# Swap by swap through a minibinder for ribosomal protein bS20

The target was small ribosomal subunit protein bS20 from Candidatus Uhrbacteria bacterium.

Target sequence: MPNKANAWKALRQSEKRAARNTGIHEGISYLRRQYQKSIAAKDAAIATTAFRALQRALDRAAGKGILKANTVSRLKSRAMEKLQKLG

Starting binder: QQSEEDEELEDIYEEIVVAVRAIIAAVVAAQGGGEEAIEEEEEEYEEDLQEVRDQIRRFAEQQQQQEQQQQ

In silico complex, binder last:
């Protein structure tokens, strides 16, 4: 039988996860807004901000052992190549 | 526990994907390209992003093995 306790538990856990992962969630929300802006505005400065966010996410994943170093290095290198074409 | 780590792993993947797409869109748009050019560039990264997802999946499987071992 479903019961009301599951709904209350899900809400409380969502609030706890947001508090523990505030930096990640704020970063994702910011980047999604910038993605929408870059399509419309053609603002190259967004690429630099997004690259820094990519580096941080990849480094965090590598530090936790989630991603292999080769994967992190290749993605960073490809993204940097795109950025250098702007400059 | 396990569901909390899986949610963190999904957040990490999403952050990487969103960042890659933002870079591509900004660079292509600055070069005068439109949505079709952005989609073509996104396809070039698709294999890299799939590899990231695969590595995240393998990590989650290893965590399950560790949890069983510690019981």
């Amino acid at each position: 039988m479903p019961n009301k306790a599951n709904a209350w538990k899900a809400l409380r856990q969502s609030e706890k996860r947001a508090a523990r992962n505030t930096g990640i969630h704020e970063g994702i929300s910011y980047l999604r807004r910038q993605y929408q802006k870059s399509i419309a505005a053609k603002d190259a400065a967004i690429a630099t901000t997004a690259f820094r966010a990519l580096q941080r996410a990849l480094d965090r994943a590598a530090g936790k052992g989630i991603l292999k170093a080769n994967t992190v290095s290749r993605l960073k290198s490809r993204a940097m190549e795109k950025l250098q074409k702007l400059g | 526990q396990q569901s909390e780590e899986d949610e963190e792993l999904e957040d990490i993947y999403e952050e990487i994907v969103v960042a890659v797409r933002a870079i591509i869109a900004a660079v292509v748009a600055a070069q005068g390209g439109g949505e079709e050019a952005i989609e073509e560039e996104e396809e070039e990264y698709e294999e890299d992003l799939q590899e990231v997802r695969d590595q995240i999946r393998r990590f989650a499987e290893q965590q399950q093995q560790q949890e069983q071992q510690q019981q």

All structures and effects on binding here were computational predictions, and none was measured.

## Round 1: E8->D + D11->E

The swaps E8->D + D11->E, in the binder's first helix, greatly reduced predicted binding. D8 kept the salt bridge to target K64, but position 11 traded packing on target I24 and H25, and a hydrogen bond to H25, for a salt bridge to target R60. The binder shifted even though both swaps preserved charge. The starting design remained the baseline.

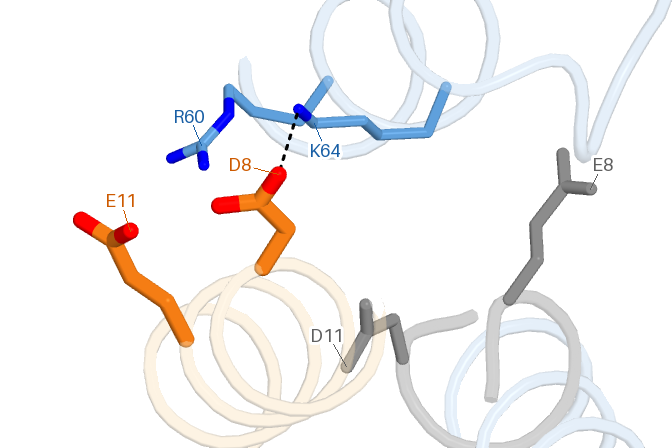
D11->E and E8->D with target R60 and K64, old binder overlaid on the new pose (old side chains gray, new orange, target residues blue). Each close-up shows one of several predicted models, with close polar atoms joined by dashes; the discussion ignores those that don't recur across predictions.

## Round 2: E42->L

With E42->L, in the second helix, the modelled interaction became much weaker. E42 had only grazed target Y35, leucine found no lasting partner, and the binder docked differently. The local contacts did not explain so large a loss.

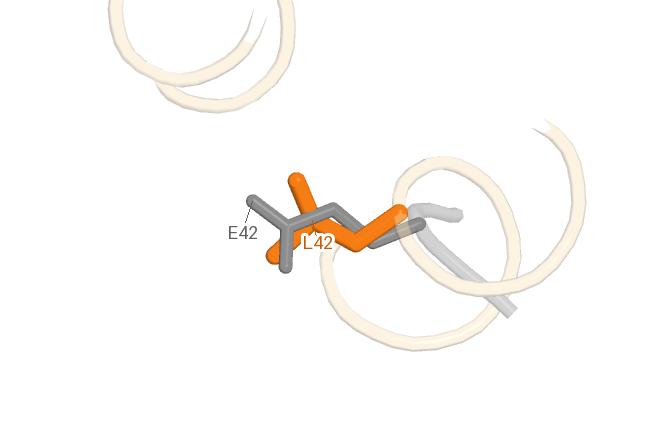
E42->L, with the old binder overlaid on the new pose.

## Round 3: E14->A + I16->V

Predicted binding fell sharply with E14->A + I16->V. Alanine lost E14's packing on target I28 and R32 and its salt bridge to R32. In an altered pose, position 16 left target L54 and L58 for G27. Trimming either side chain may have removed an anchor for the first helix.

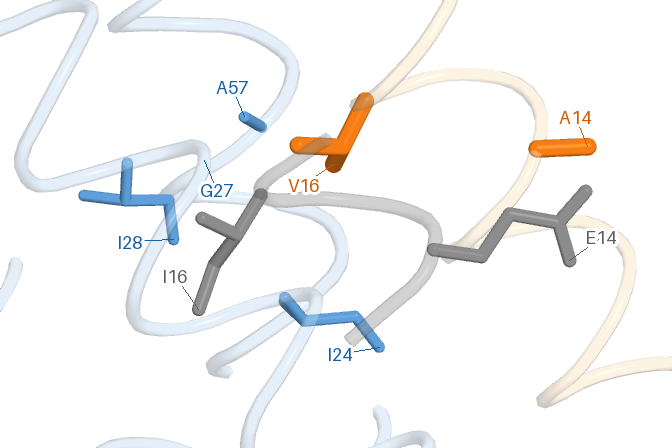
I16->V and E14->A with target I24, G27, I28 and A57.

## Round 4: E7->K + E14->A

E7->K + E14->A also left the modelled interaction far weaker. E7 had merely brushed target R17, neither new residue held a contact, and the pose changed again. Losing the salt bridge to target R32 was a plausible cause, although lysine's positive charge may also have suited this basic target poorly.

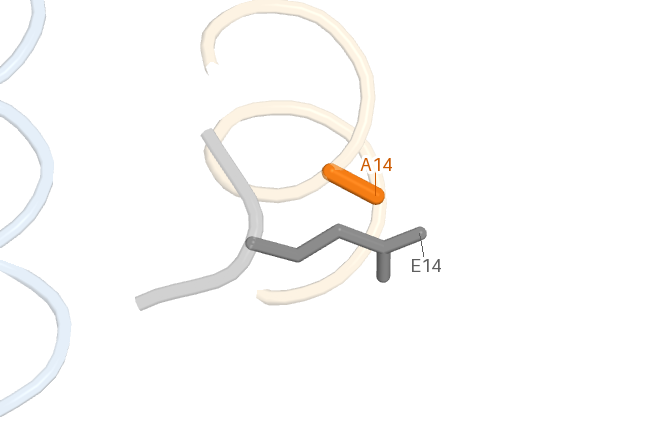
E14->A, with the old binder overlaid on the new pose.

## Round 5: E7->Q + E15->H + A29->G

After E7->Q + E15->H + A29->G, predicted binding was about unchanged. Position 15 lost its packing on target I28 and A57 and its salt bridge to R60. Q7 had no stable partner, and G29 loosened the contact with target K42. This suggested that the binder's E15 had contributed little. None of the swaps was kept.

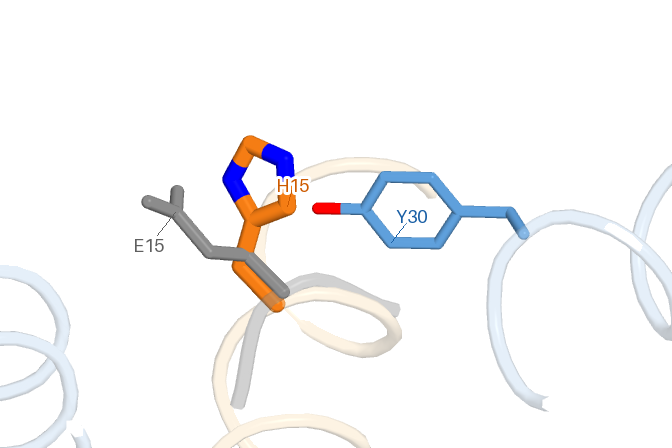
E15->H with target Y30.

## Round 6: F59->Y

F59->Y made no appreciable difference to predicted binding and was set aside. Either ring lay against the target's loop at G65 and I66, and the added hydroxyl found no new contact.

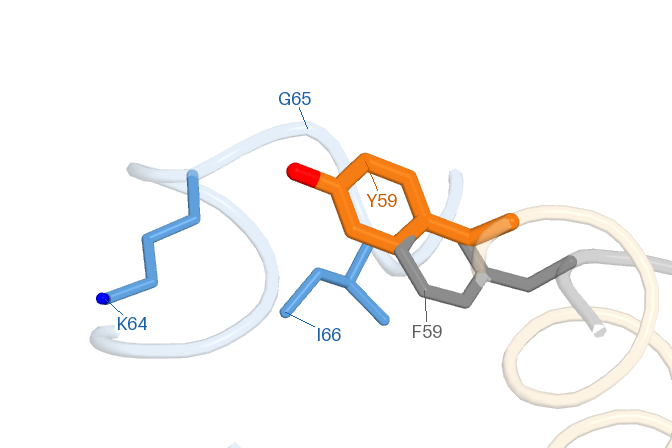
F59->Y with target K64, G65 and I66.

## Round 7: D11->A + E15->L

D11->A + E15->L strengthened the modelled interaction and became the baseline. A11 stayed on target I24 but lost the hydrogen bond to H25. L15 gave up the salt bridge to target R60, adding I24 and G27 to its packing on I28 and A57. This largely nonpolar patch probably preferred hydrocarbon to carboxylates, which are costly to strip of water, though the two swaps' contributions could not be separated.

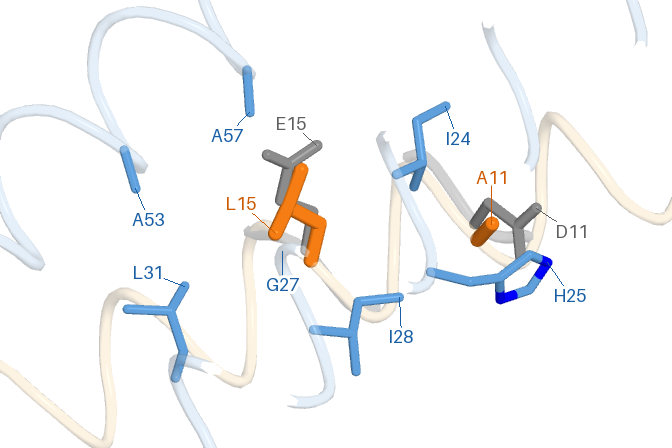
E15->L and D11->A with target I24, H25, G27, I28 and A57.

## Round 8: E4->W

Predicted binding held level with E4->W, which was not kept. E4 had hardly reached target R17, whereas tryptophan rested on target R20, K64 and I66. Meanwhile, the binder's E8 lost its salt bridge to K64, perhaps cancelling any gain.

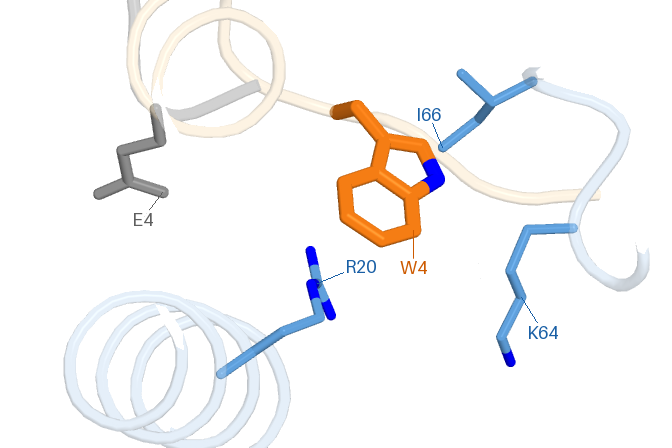
E4->W with target R20, K64 and I66.

## Round 9: I16->F

The modelled interaction weakened greatly with I16->F. The ring kept isoleucine's contacts with target L54 and L58 and reached L75, but the binder's Y45 lost both its packing on L75 and its hydrogen bond to the backbone of target R78. Phenylalanine was probably too bulky for a space that isoleucine already filled.

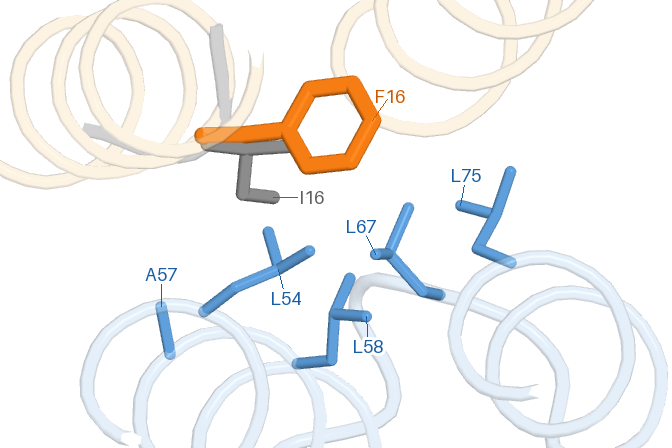
I16->F with target L54, A57, L58, L67 and L75.

## Round 10: L15->F

L15->F improved predicted binding and was carried forward. Phenylalanine retained target I24, G27, I28 and A57 while extending to L31 and A53, and the binder's E4 gained a salt bridge to target R17. Unlike neighbouring position 16, this site apparently had spare nonpolar surface for a ring to cover.

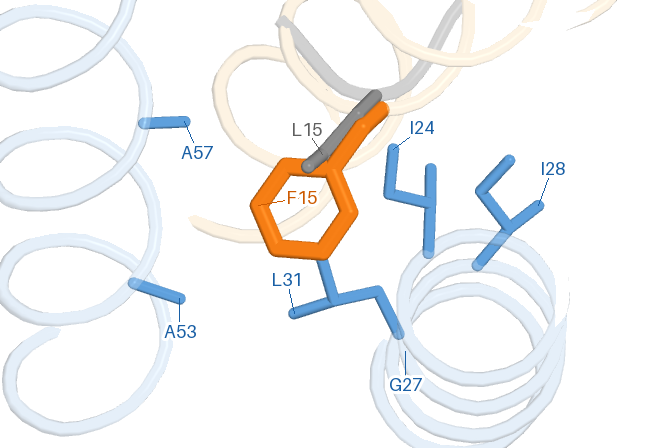
L15->F with target I24, G27, I28, L31, A53 and A57.

## Round 11: E14->H

With E14->H, predicted binding was reduced. Histidine still leaned on target I28, but the salt bridge to target R32 became a hydrogen bond. Since histidine is mostly neutral, this single swap suggested that negative charge mattered here.

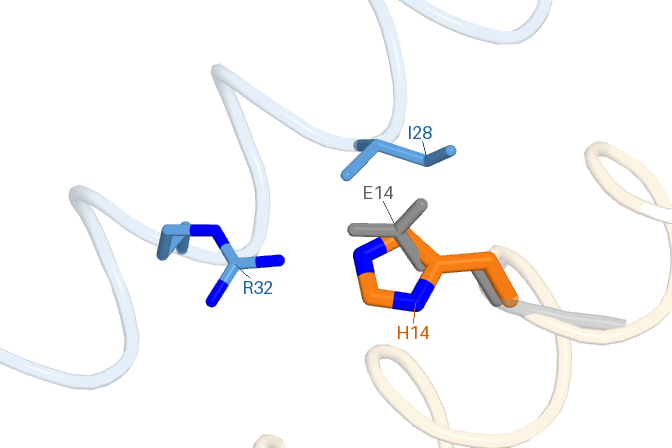
E14->H with target I28 and R32.

## Round 12: E14->A + A30->V + E35->D

The combination E14->A + A30->V + E35->D weakened the modelled interaction. V30 gained packing on target D43, A44 and L86, while position 35 lost a faint contact with target I39. A14 could not pair with target R32, a loss that may have outweighed the new packing.

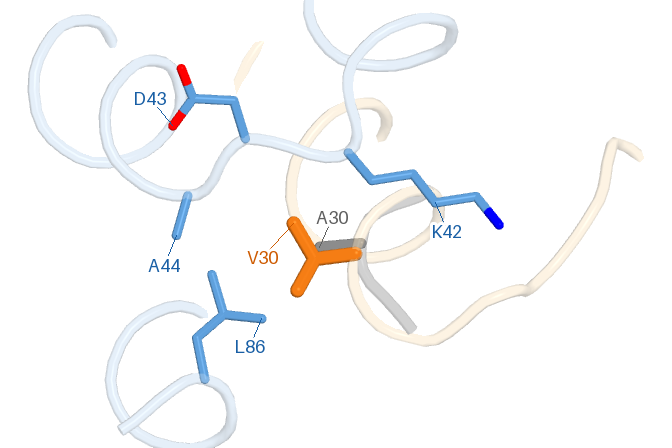
A30->V with target K42, D43, A44 and L86.

## Round 13: A22->T + Y45->V + F59->Y

Predicted binding improved with A22->T + Y45->V + F59->Y, and all three entered the baseline. Where alanine had touched only target Y35, T22 also reached Q34 and A50 and hydrogen-bonded to the backbone of L31. Threonine's methyl and hydroxyl groups allow both kinds of contact.

V45 kept only the packing on target R78, while the binder's V20 and I24 picked up target L75 and K82, formerly Y45's partners. Y59 stayed on target G65 and I66. Because F59->Y alone had been neutral earlier, the gain probably came from position 22, position 45 or both.

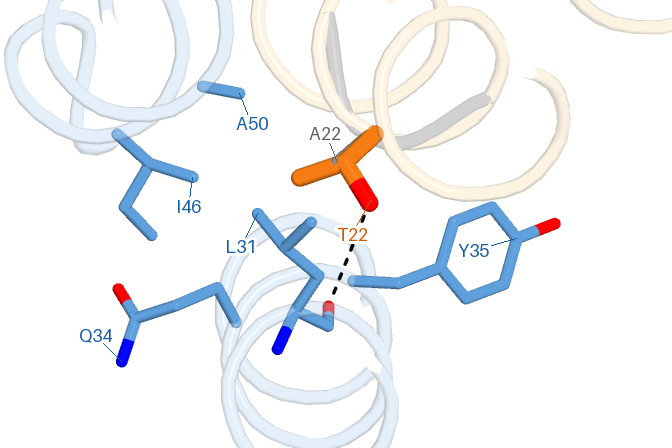
A22->T with target L31, Q34, Y35, I46 and A50.

## Round 14: F15->S + I56->K

F15->S + I56->K cut predicted binding drastically. The binder could not be placed reliably, so its new contacts were unknown. Small, polar serine replaced the ring spanning the target patch from I24 to A57. That seemed the likelier cause, since I56 had only skimmed target I66 and L67.

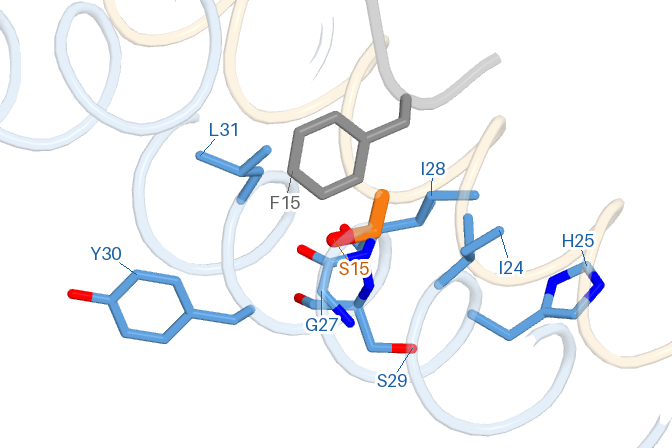
F15->S overlaid on the earlier pose, with target I24, G27, I28 and L31.

## Round 15: A29->I + Q31->N

The modelled interaction was about as strong with A29->I + Q31->N, so the baseline stood. Both positions had made only glancing contacts. I29 now sat against target S38, I39 and K42, and N31 hydrogen-bonded to the target backbone at K85 and G87. The binder's V20 lost target L75, possibly offsetting these peripheral gains.

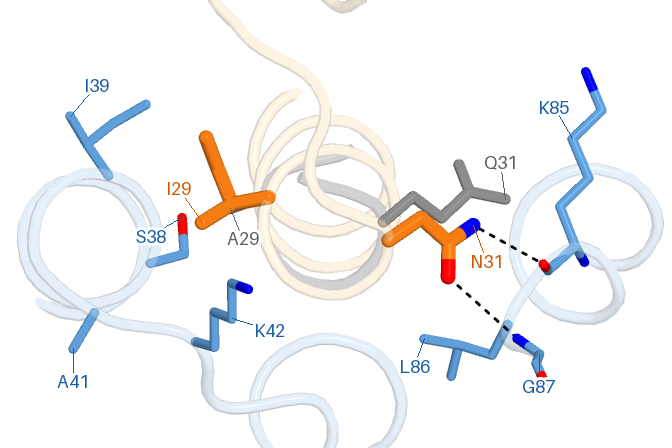
A29->I and Q31->N with target S38, I39, K42, K85 and G87.

## Round 16: E8->G + A19->V + I56->F

A large drop in predicted binding followed E8->G + A19->V + I56->F. Glycine, a poor helix former, removed salt bridges to target R20 and K64. V19 added target L31 and A50 to its contact with L54, and F56 settled on target I66 and L67. However, the binder's F15 and I16 lost some packing and T22 lost its hydrogen bond. Crowding by valine and the missing charge were both plausible causes.

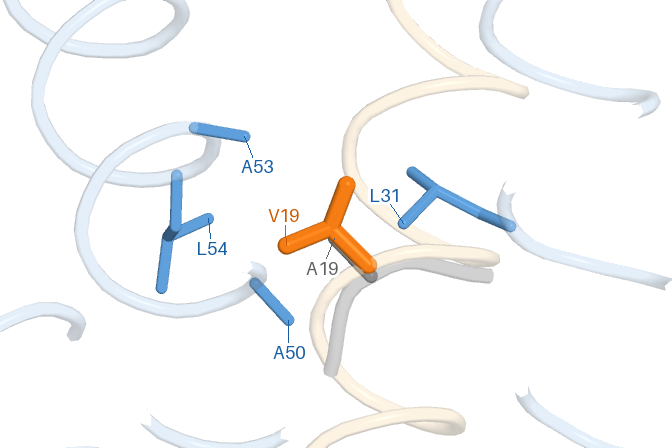
A19->V with target L31, A50, A53 and L54.

## Round 17: E44->Q + V45->W + I56->Y

E44->Q + V45->W + I56->Y gave a weaker modelled interaction. Q44 exchanged a salt bridge to target K82 for a backbone hydrogen bond to R78, and Y56 met target I66. W45 spread from target R78 onto L75 and A79, while the binder's V20 and I24 lost target L75 and K82. Either the added bulk or the lost charge could have been responsible.

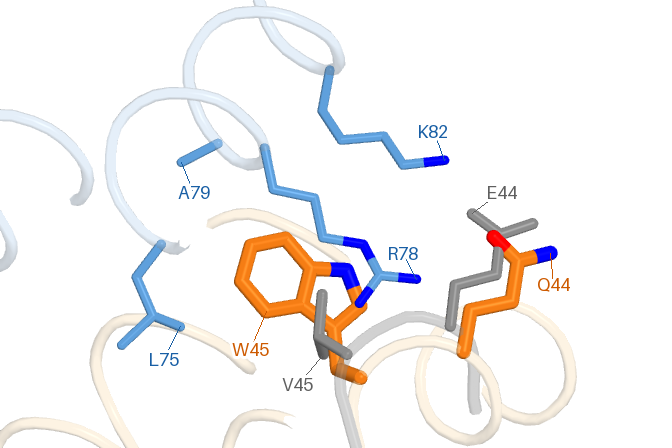
V45->W and E44->Q with target L75, R78, A79 and K82.

## Round 18: V18->M + D54->R

V18->M + D54->R left predicted binding essentially unchanged and was not adopted. Methionine added target Y35 to valine's partners, L31 and R32, while position 54 still made no firm contact. The binder's E14 lost its salt bridge to R32, for which the extra packing may have compensated.

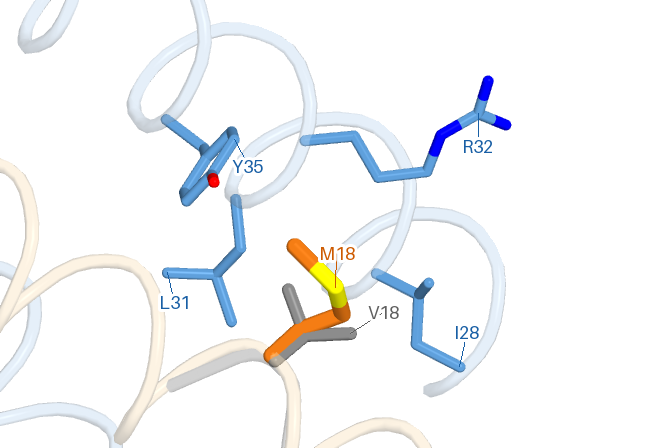
V18->M with target I28, L31, R32 and Y35.

## The final design

The best design came from round 13 and carried D11->A + E15->F + A22->T + Y45->V + F59->Y. Its predicted binding was far better than the starting design's, and its interface was modelled with confidence.

Final binder: QQSEEDEELEAIYEFIVVAVRTIIAAVVAAQGGGEEAIEEEEEEVEEDLQEVRDQIRRYAEQQQQQEQQQQ

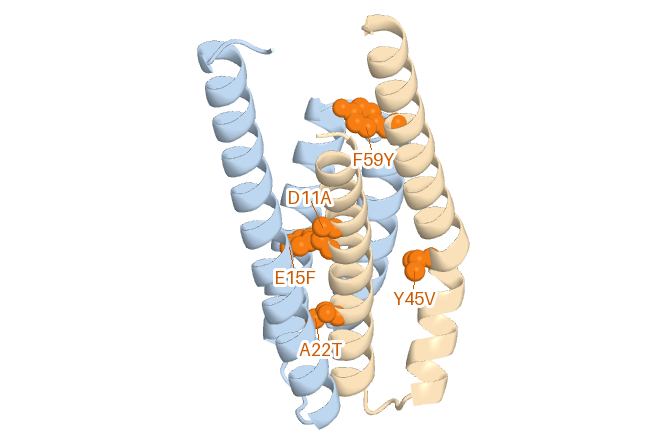
The final complex, with the target pale blue, the binder pale orange and side chains that differ from the start as orange spheres.

## What this target wants from a binder

The predictions favored a largely nonpolar face on the first helix. Position 15 did best with phenylalanine, covering target I24, G27, I28, L31, A53 and A57. Isoleucine suited position 16, against target L54 and L58. The best design also had alanines at 11 and 19, threonine at 22 and a compact valine at 45, although these positions were only changed alongside others.

Around that core, the predictions favored acidic residues facing the target's basic ones, most clearly binder E14 opposite target R32. Binder E8 and E44 had less direct support, and the salt bridges from E41 and D48 went untested. Either phenylalanine or tyrosine served at position 59, against the target's loop.

The predictions argued against a ring at 16, leucine at 42, and combinations that put serine at 15, enlarged 19 or 45, or replaced E14 with alanine. Extra contacts at the rim, from positions 4, 29 and 31, brought no predicted gain.